The target is tubulin-specific chaperone A from a fungus (Fungi incertae sedis), possibly just one domain of it: MSTIQRHLEIKTGVVKRIYKEGLYYIKEKDQQQAKIDKMVENGEDEYDIKKQREVLDETLRMIPDGKKRLAAAYQELQTLVLQNAEEPSVNATKEFKNASELLKEIEL

The starting binder is a 114-residue nanobody: QVQLVESGGGLVQVGGSLRLSCVVSGSRFGYHFIGWYRQAPGKRREMVADISSEGSANYAGSVKGRFTISRDNAKKTSYLQMNNVKPEDTGVYYCRLFGFNSYWGQGTQVTVSS

Predicted complex (target, then binder):
Amino acid sequence: MSTIQRHLEIKTGVVKRIYKEGLYYIKEKDQQQAKIDKMVENGEDEYDIKKQREVLDETLRMIPDGKKRLAAAYQELQTLVLQNAEEPSVNATKEFKNASELLKEIEL
Amino acid sequence: QVQLVESGGGLVQVGGSLRLSCVVSGSRFGYHFIGWYRQAPGKRREMVADISSEGSANYAGSVKGRFTISRDNAKKTSYLQMNNVKPEDTGVYYCRLFGFNSYWGQGTQVTVSS
């Protein structure tokens, strides 16, 4: 495995991990909001609802951070792919193909 | 343009089975999580099941053991197998494609009759 193939593999993994973490935060946000809505509807204790809203606020802050980190990691991977797009020893590798496919899938 | 189309809804007897499908177009599908939600008349839309890109599934407590979510990445399709259905399972079932932008289908009606 060449140095470029290793970098493609590592940076592809970084993008995948950040994207997946972002999806879990979005799922967690929805679950927390549904829990709060249920607590309000049931007339639960005001202190408990306040604590749950604080948990939601923490989750909400992680989503923009995740988008920012994704954009940075995406750009790094995209740069490496573009630099090697015309290099047959790289552009035929599975690492290059996997990186290229990931970049097409992810929306910033 | 991403589109999600649910199908397979209809009338089913209590204790019966029904299989819902959600076909996704305009996306590669393989890196996204997908979920099923439902909304009964007069109630909030609630999560039923979701499945990660790697196949890890989660279920609402009310359906655990009775429903199974799956995905076929080659067909860009998610399935919700509904077994031993109950009257409280009646509602409109929606699929959702997770991303930083979420996409929803139009929904398919499931009606459980006694």

Numbering runs sequentially along each chain, not by an antibody scheme. The site is mostly helical, with the target's Y19, L23, Y24, I26 and L70 offering greasy surface among the basic K16, K20, K27 and K67. Acidic residues lie there too: D30, D37 and, near the chain's end, E105 and E107. Everything below, structures and outcomes alike, is predicted by computer rather than measured.

## Variant 1: S53D

The binder's S53, in CDR2, has no lasting contact with the target. With S53D in place, predicted binding is much stronger than for the starting design.

D53 forms a salt bridge with target K20, which already pairs with binder E54. The likely gain comes from giving an idle position a charge that complements its neighbor. This becomes the working design.

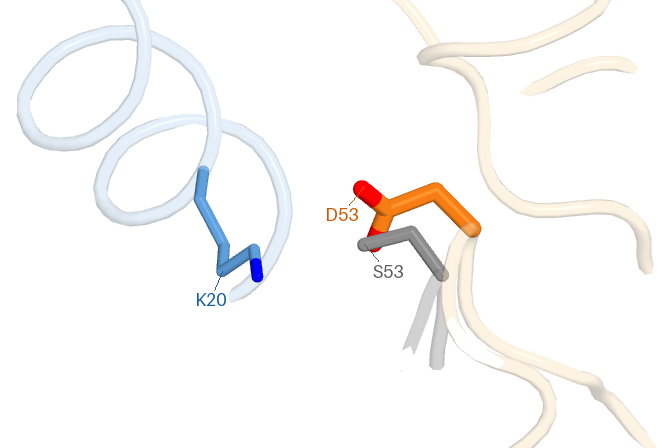
S53D beside target K20, with the old side chain in gray, the new one in orange and target residues in blue. Each close-up shows one of several predicted models, with close polar atoms joined by dashes; the text counts only contacts that most of the models share.

## Variant 2: Y31T

Y31 in CDR1 rests against target K16, L102 and E105. With Y31T introduced, predicted affinity falls.

T31 touches and hydrogen-bonds to E105 but reaches neither of the others. A small polar group probably cannot replace the ring's broad coverage, so Y31 stays.

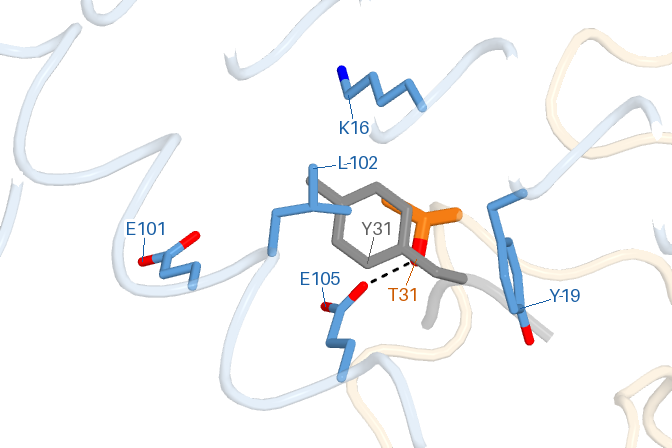
Y31T with target K16, Y19, L102 and E105.

## Variant 3: D50F and D53N

In CDR2, D50 forms a salt bridge with target K27, and D53 with target K20. Modelled with the target, this variant looks like a far weaker binder.

F50 lies against target Y24 and K27, while N53 only grazes K20. Binder Y37 and R44 gain polar contacts with target D30 and D37, respectively. Losing both CDR2 salt bridges probably outweighs these additions, and neither change is kept.

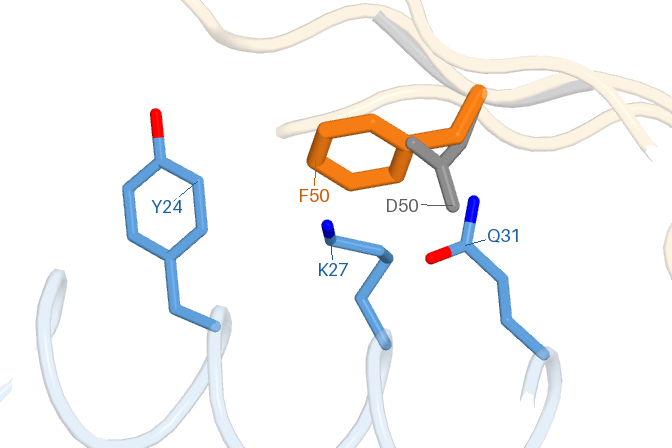
D50F near target Y24, K27 and Q31, with the earlier binder overlaid on the new pose.

## Variant 4: G99F

G99 in CDR3 just brushes target Y19, L23 and I26. With G99F, the binder's predicted hold loosens.

F99 packs against Y19, but binder F100 loses its own contact with that tyrosine. The added ring seems to compete with its neighbor for the same surface. Glycine stays.

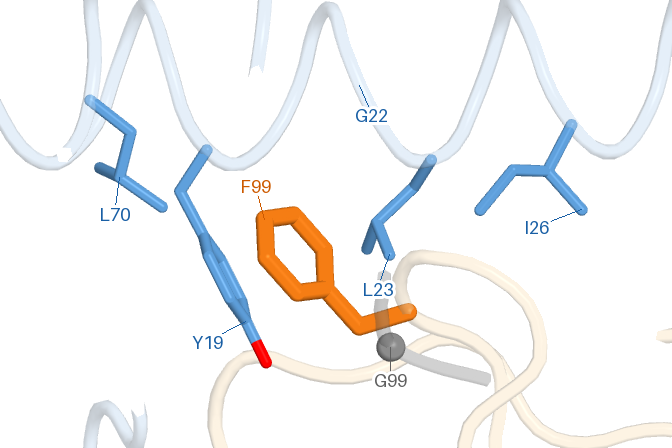
G99F among target Y19, G22, L23, I26 and L70.

## Variant 5: D50Q and E54Y

These CDR2 acids pair with target lysines, D50 with K27 and E54 with K20. The computed verdict on the variant is strongly detrimental.

No reliable pose emerges, so there are no new contacts to read. Removing negative charge opposite the lysines is a plausible cause, though the two changes cannot be separated. Both are dropped.

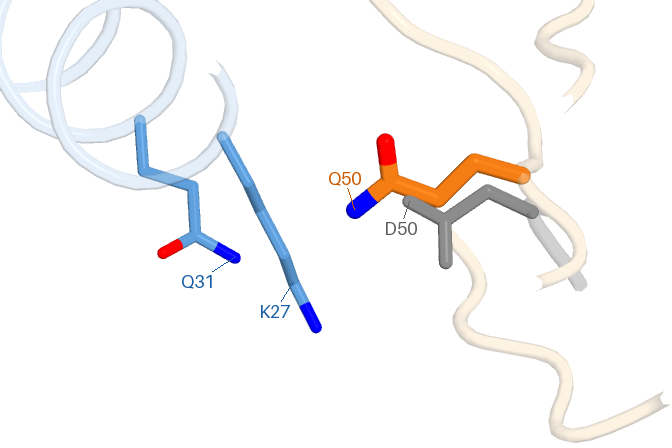
D50Q with target K27 and Q31.

## Variant 6: R96P and Y103F

In CDR3, R96 forms a salt bridge with target D30 while sitting near the like-charged target K29, and Y103 lightly touches target E107. Predicted binding worsens sharply with this pair.

The variant's placement is uncertain. Proline removes the charge and may distort the base of the loop, while phenylalanine lacks a hydroxyl to offer E107. Either could matter, and neither is kept.

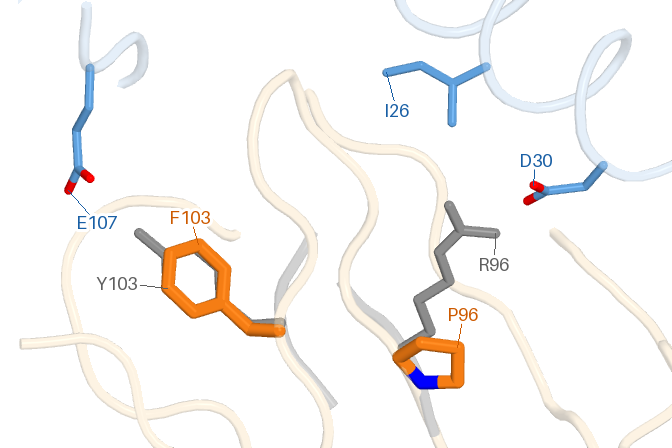
R96P and Y103F near target I26, D30 and E107, with the variant overlaid on the earlier pose.

## Variant 7: F33S and G99E

F33 in CDR1 spreads across target K20, L23, Y24 and K27, while G99 skims target Y19, L23 and I26. With both changes in place, predicted binding is far weaker than for the working design.

S33 makes no steady contact, and E99 hydrogen-bonds to Y19. The lost aromatic packing is an obvious suspect, but an acid beside greasy residues may also cost something. The working design stands.

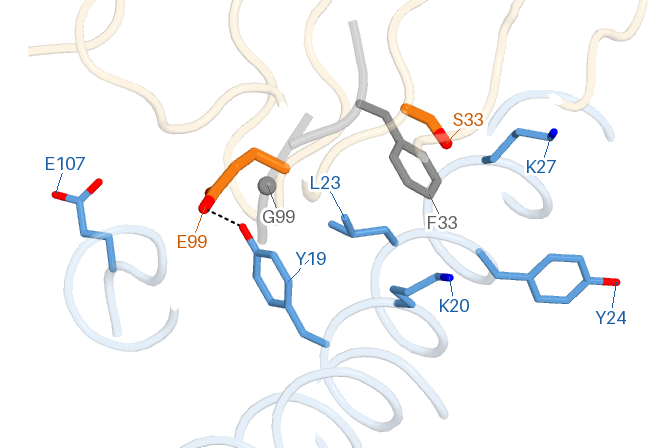
F33S and G99E with target Y19, K20, L23, Y24 and K27.

## Variant 8: D50K and S52N

D50 pairs with target K27, and its CDR2 neighbor S52 only grazes target Y24. With these changes introduced, predicted affinity drops steeply.

No dependable pose is found. Lysine at 50 would swap attraction to K27 for repulsion, which may be the cause, although S52N is not tested alone. Both are discarded.

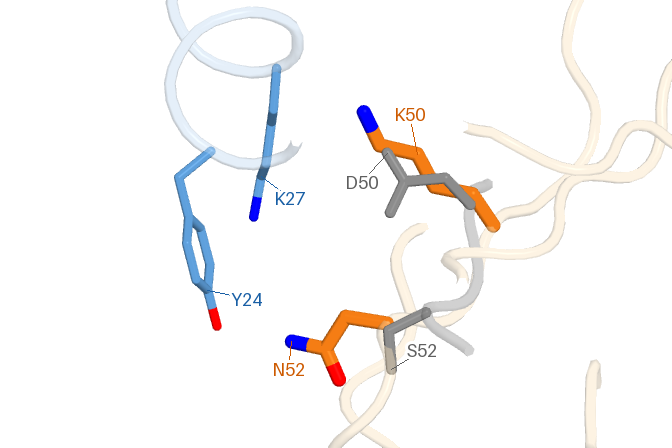
D50K and S52N beside target Y24 and K27.

## Variant 9: F29R

F29 in CDR1 hydrogen-bonds to target E105 through its backbone. In the modelled complex, F29R appears to be a much weaker binder.

The pose is unreliable, and the old contact doesn't explain the result, since arginine has the same backbone. Perhaps the ring supports the shape of CDR1. F29 stays.

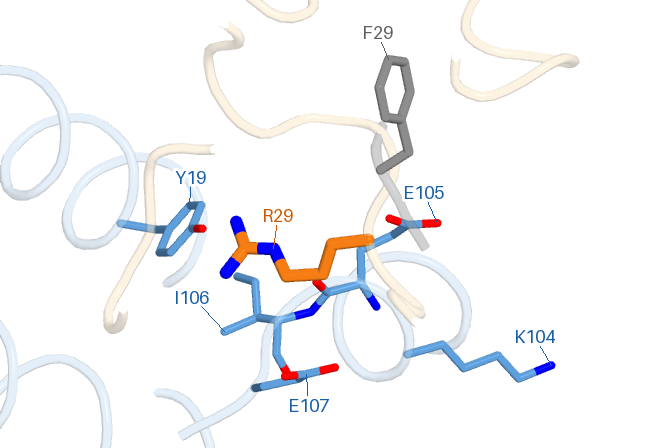
F29R near target Y19, E105 and E107, with the variant overlaid on the earlier pose.

## Variant 10: E54D and F98I

E54 forms a salt bridge with target K20, and F98 in CDR3 leans on target K27. With this pair, the predicted hold tightens.

D54 keeps the bridge using a shorter side chain, while I98 makes only light contact with target Y19, L23 and I26. The contacts don't clearly explain the gain, though a less flexible acid or less bulk in CDR3 might help. Both changes join the working design.

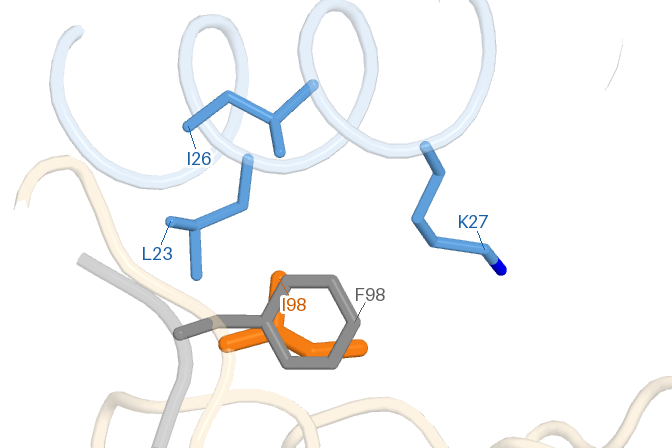
F98I with target L23, I26 and K27.

## Variant 11: S27N and G99R

The binder's S27, in CDR1, has no steady partner, and G99 sits lightly against target Y19, L23 and I26. The predicted effect of the pair is severely detrimental.

N27 still has no partner. R99 forms a salt bridge with target E107 and hydrogen-bonds to the backbone of target E105, and binder Y37 gains contact with target D30. However, binder F33 loses target K20, and binder H32 and R44 also lose contacts. A long side chain at 99 may shift the whole fit. Neither change is kept.

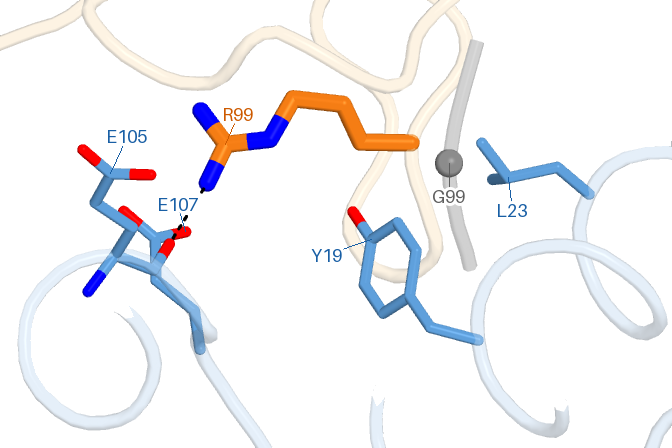
G99R with target Y19, L23, E105 and E107.

## Variant 12: R28N

R28 in CDR1 lies against target E105. Predicted binding with R28N holds about level.

N28 keeps that contact and hydrogen-bonds to target E101 and E105. Binder S27 and H32 also bond to E105, though H32 lets go of its backbone. This edge of the interface seems to accept different polar arrangements about equally. The working design keeps R28.

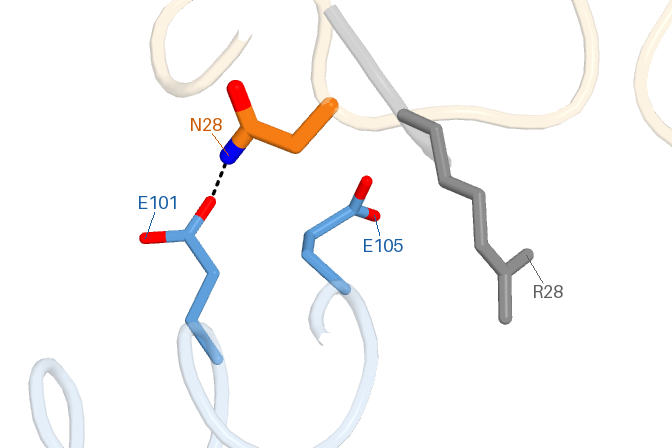
R28N near target E101 and E105, with the earlier binder overlaid on the new pose.

## Variant 13: D53E and R96P

D53 pairs with target K20, and R96 with target D30. With both replaced, predicted binding is much weaker than for the working design.

E53 keeps the charge yet hardly reaches K20, and P96 has no steady contact. Binder Y37 picks up D30, but binder H32 and F33 lose packing on target Y19 and K20, respectively. The two missing salt bridges probably matter, in unknown proportions. Both changes are dropped.

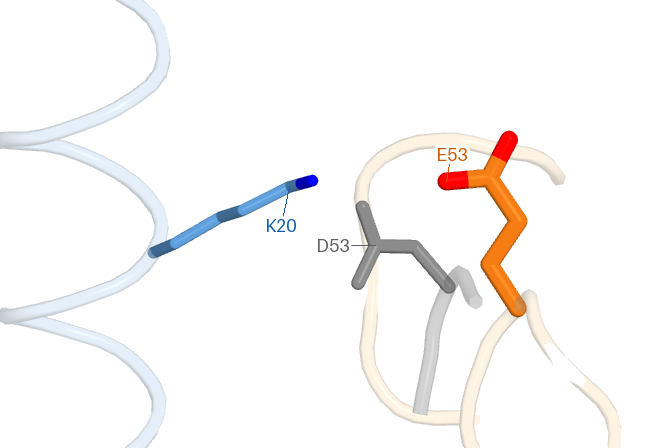
D53E beside target K20.

## Variant 14: R28N and Y31L

R28 touches target E105, and Y31 covers target K16, L102 and E105. With these changes introduced, predicted affinity declines.

N28 hydrogen-bonds to the E105 backbone. L31 packs against target Y19, L102 and E105 but misses K16. Since R28N alone makes little difference, Y31L is the likelier cause: like threonine, leucine seems to lack the reach of tyrosine. The working design is unchanged.

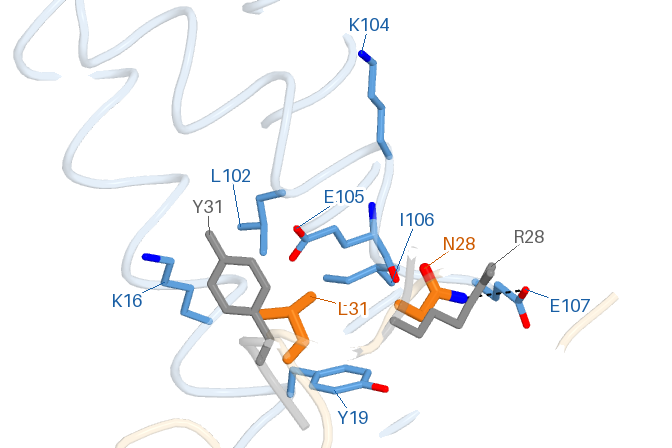
R28N and Y31L with target K16, Y19, L102 and E105.

## Variant 15: G99L and N101Q

In CDR3, G99 brushes target Y19, L23 and I26, and N101 rests on target E107. Modelled in complex, this variant seems a weaker binder.

L99 makes only glancing contacts despite its size, and Q101 has no steady partner. The pair apparently adds bulk without useful packing while giving up a contact, and it is set aside.

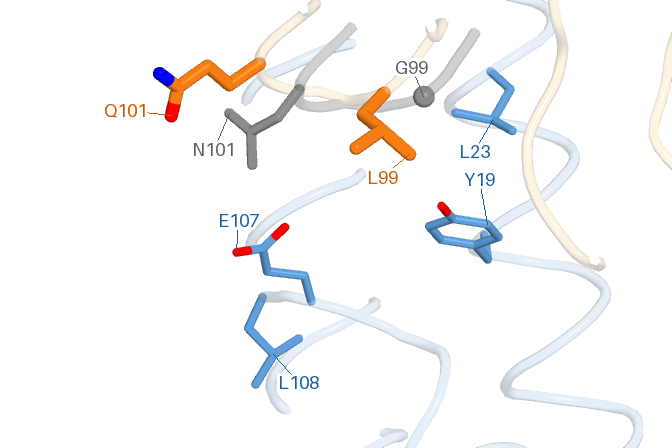
G99L and N101Q near target Y19, L23, E107 and L108.

## Variant 16: D50Y and D53L

D50 and D53 form salt bridges with target K27 and K20, respectively. With both changed, the predicted hold loosens greatly.

Y50 packs against K27 and hydrogen-bonds to it, while L53 packs against target K20 and L23. Other contacts shift, with binder H32 losing target Y19. Touching these lysines is apparently no substitute for matching their charge, so the aspartates stay.

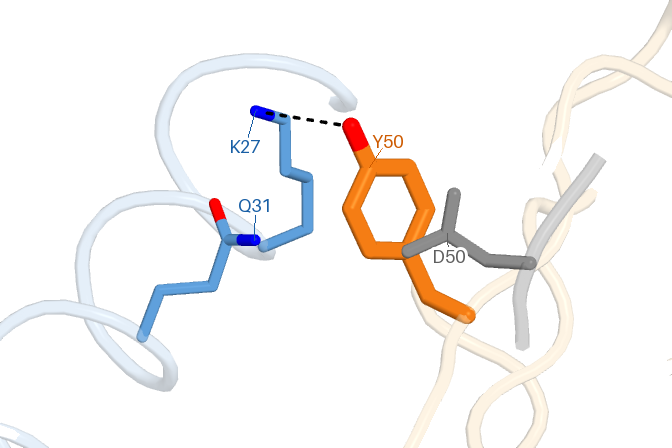
D50Y beside target K27 and Q31.

## Variant 17: R28T and G30S

In CDR1, R28 rests on target E105, and G30 barely reaches it. The computed effect of this pair is inconsequential.

T28 packs against and hydrogen-bonds to target E101 and E105, while S30 has no steady contact. Binder H32 loses its bond to the E105 backbone. As with R28N, the contacts seem to be traded with little net effect. Neither change is carried forward.

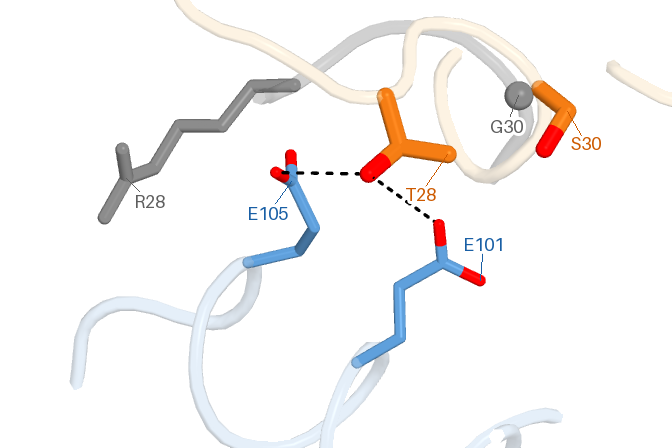
R28T and G30S near target E101 and E105, with the earlier binder overlaid on the new pose.

## Variant 18: H32N and N58D

H32 in CDR1 packs against target Y19 and hydrogen-bonds to it and to the backbone of target E105. N58 in CDR2 just grazes target K27. Predicted binding improves with this pair.

N32 keeps both interactions with Y19, and D58 forms a salt bridge with K27. Binder Y31 also gains packing on target I106, and binder N101 a hydrogen bond to target E107. A second acid at K27 is an appealing explanation, but neither change is tested alone. Both are kept.

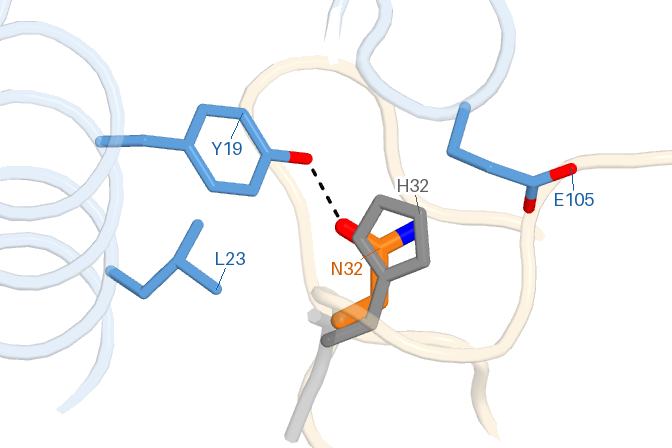
H32N with target Y19, L23 and E105.

## What this target wants

The best design overall carries H32N, S53D, E54D, N58D and F98I. It has a confidently modelled interface and is predicted to bind far better than the start: QVQLVESGGGLVQVGGSLRLSCVVSGSRFGYNFIGWYRQAPGKRREMVADISDDGSADYAGSVKGRFTISRDNAKKTSYLQMNNVKPEDTGVYYCRLIGFNSYWGQGTQVTVSS

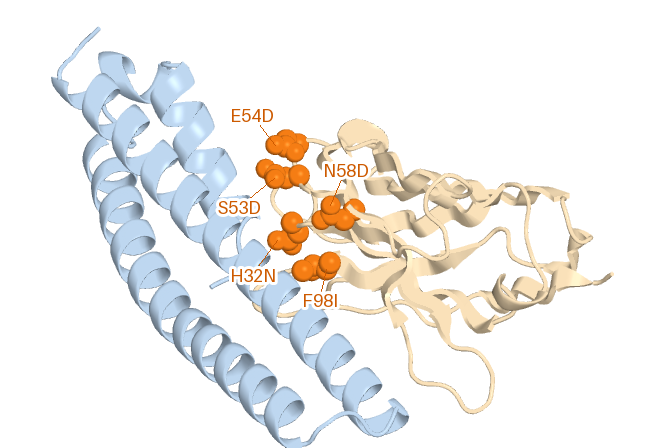
The final complex, with the target in pale blue, the binder in pale orange and side chains that differ from the start as orange spheres.

The predictions favor an acidic CDR2, with D53 and D54 facing target K20, and D50 and D58 facing target K27. S53D gives the cleanest evidence, since it is tested alone. On the binder's other charged contacts, R96 and framework R44 complement target D30 and D37.

Aromatic residues supply most of the packing. Y31 spans target K16, Y19, L102, E105 and I106, F33 covers target K20, L23, Y24 and K27, and F100 sits among target Y19, G22, I26, I63, K67 and L70. Polar side chains complete the fit, with N32 bonding to target Y19, and N101 and Y103 to target E107. Binder position 28 tolerates arginine, asparagine or threonine.

The predictions argue against shrinking the binder's Y31 or replacing F29 with arginine, and every variant that gives position 99 a side chain fares worse. Removing the CDR2 acids, putting proline at 96 and putting serine at 33 also look unfavorable, although those changes are only seen in pairs.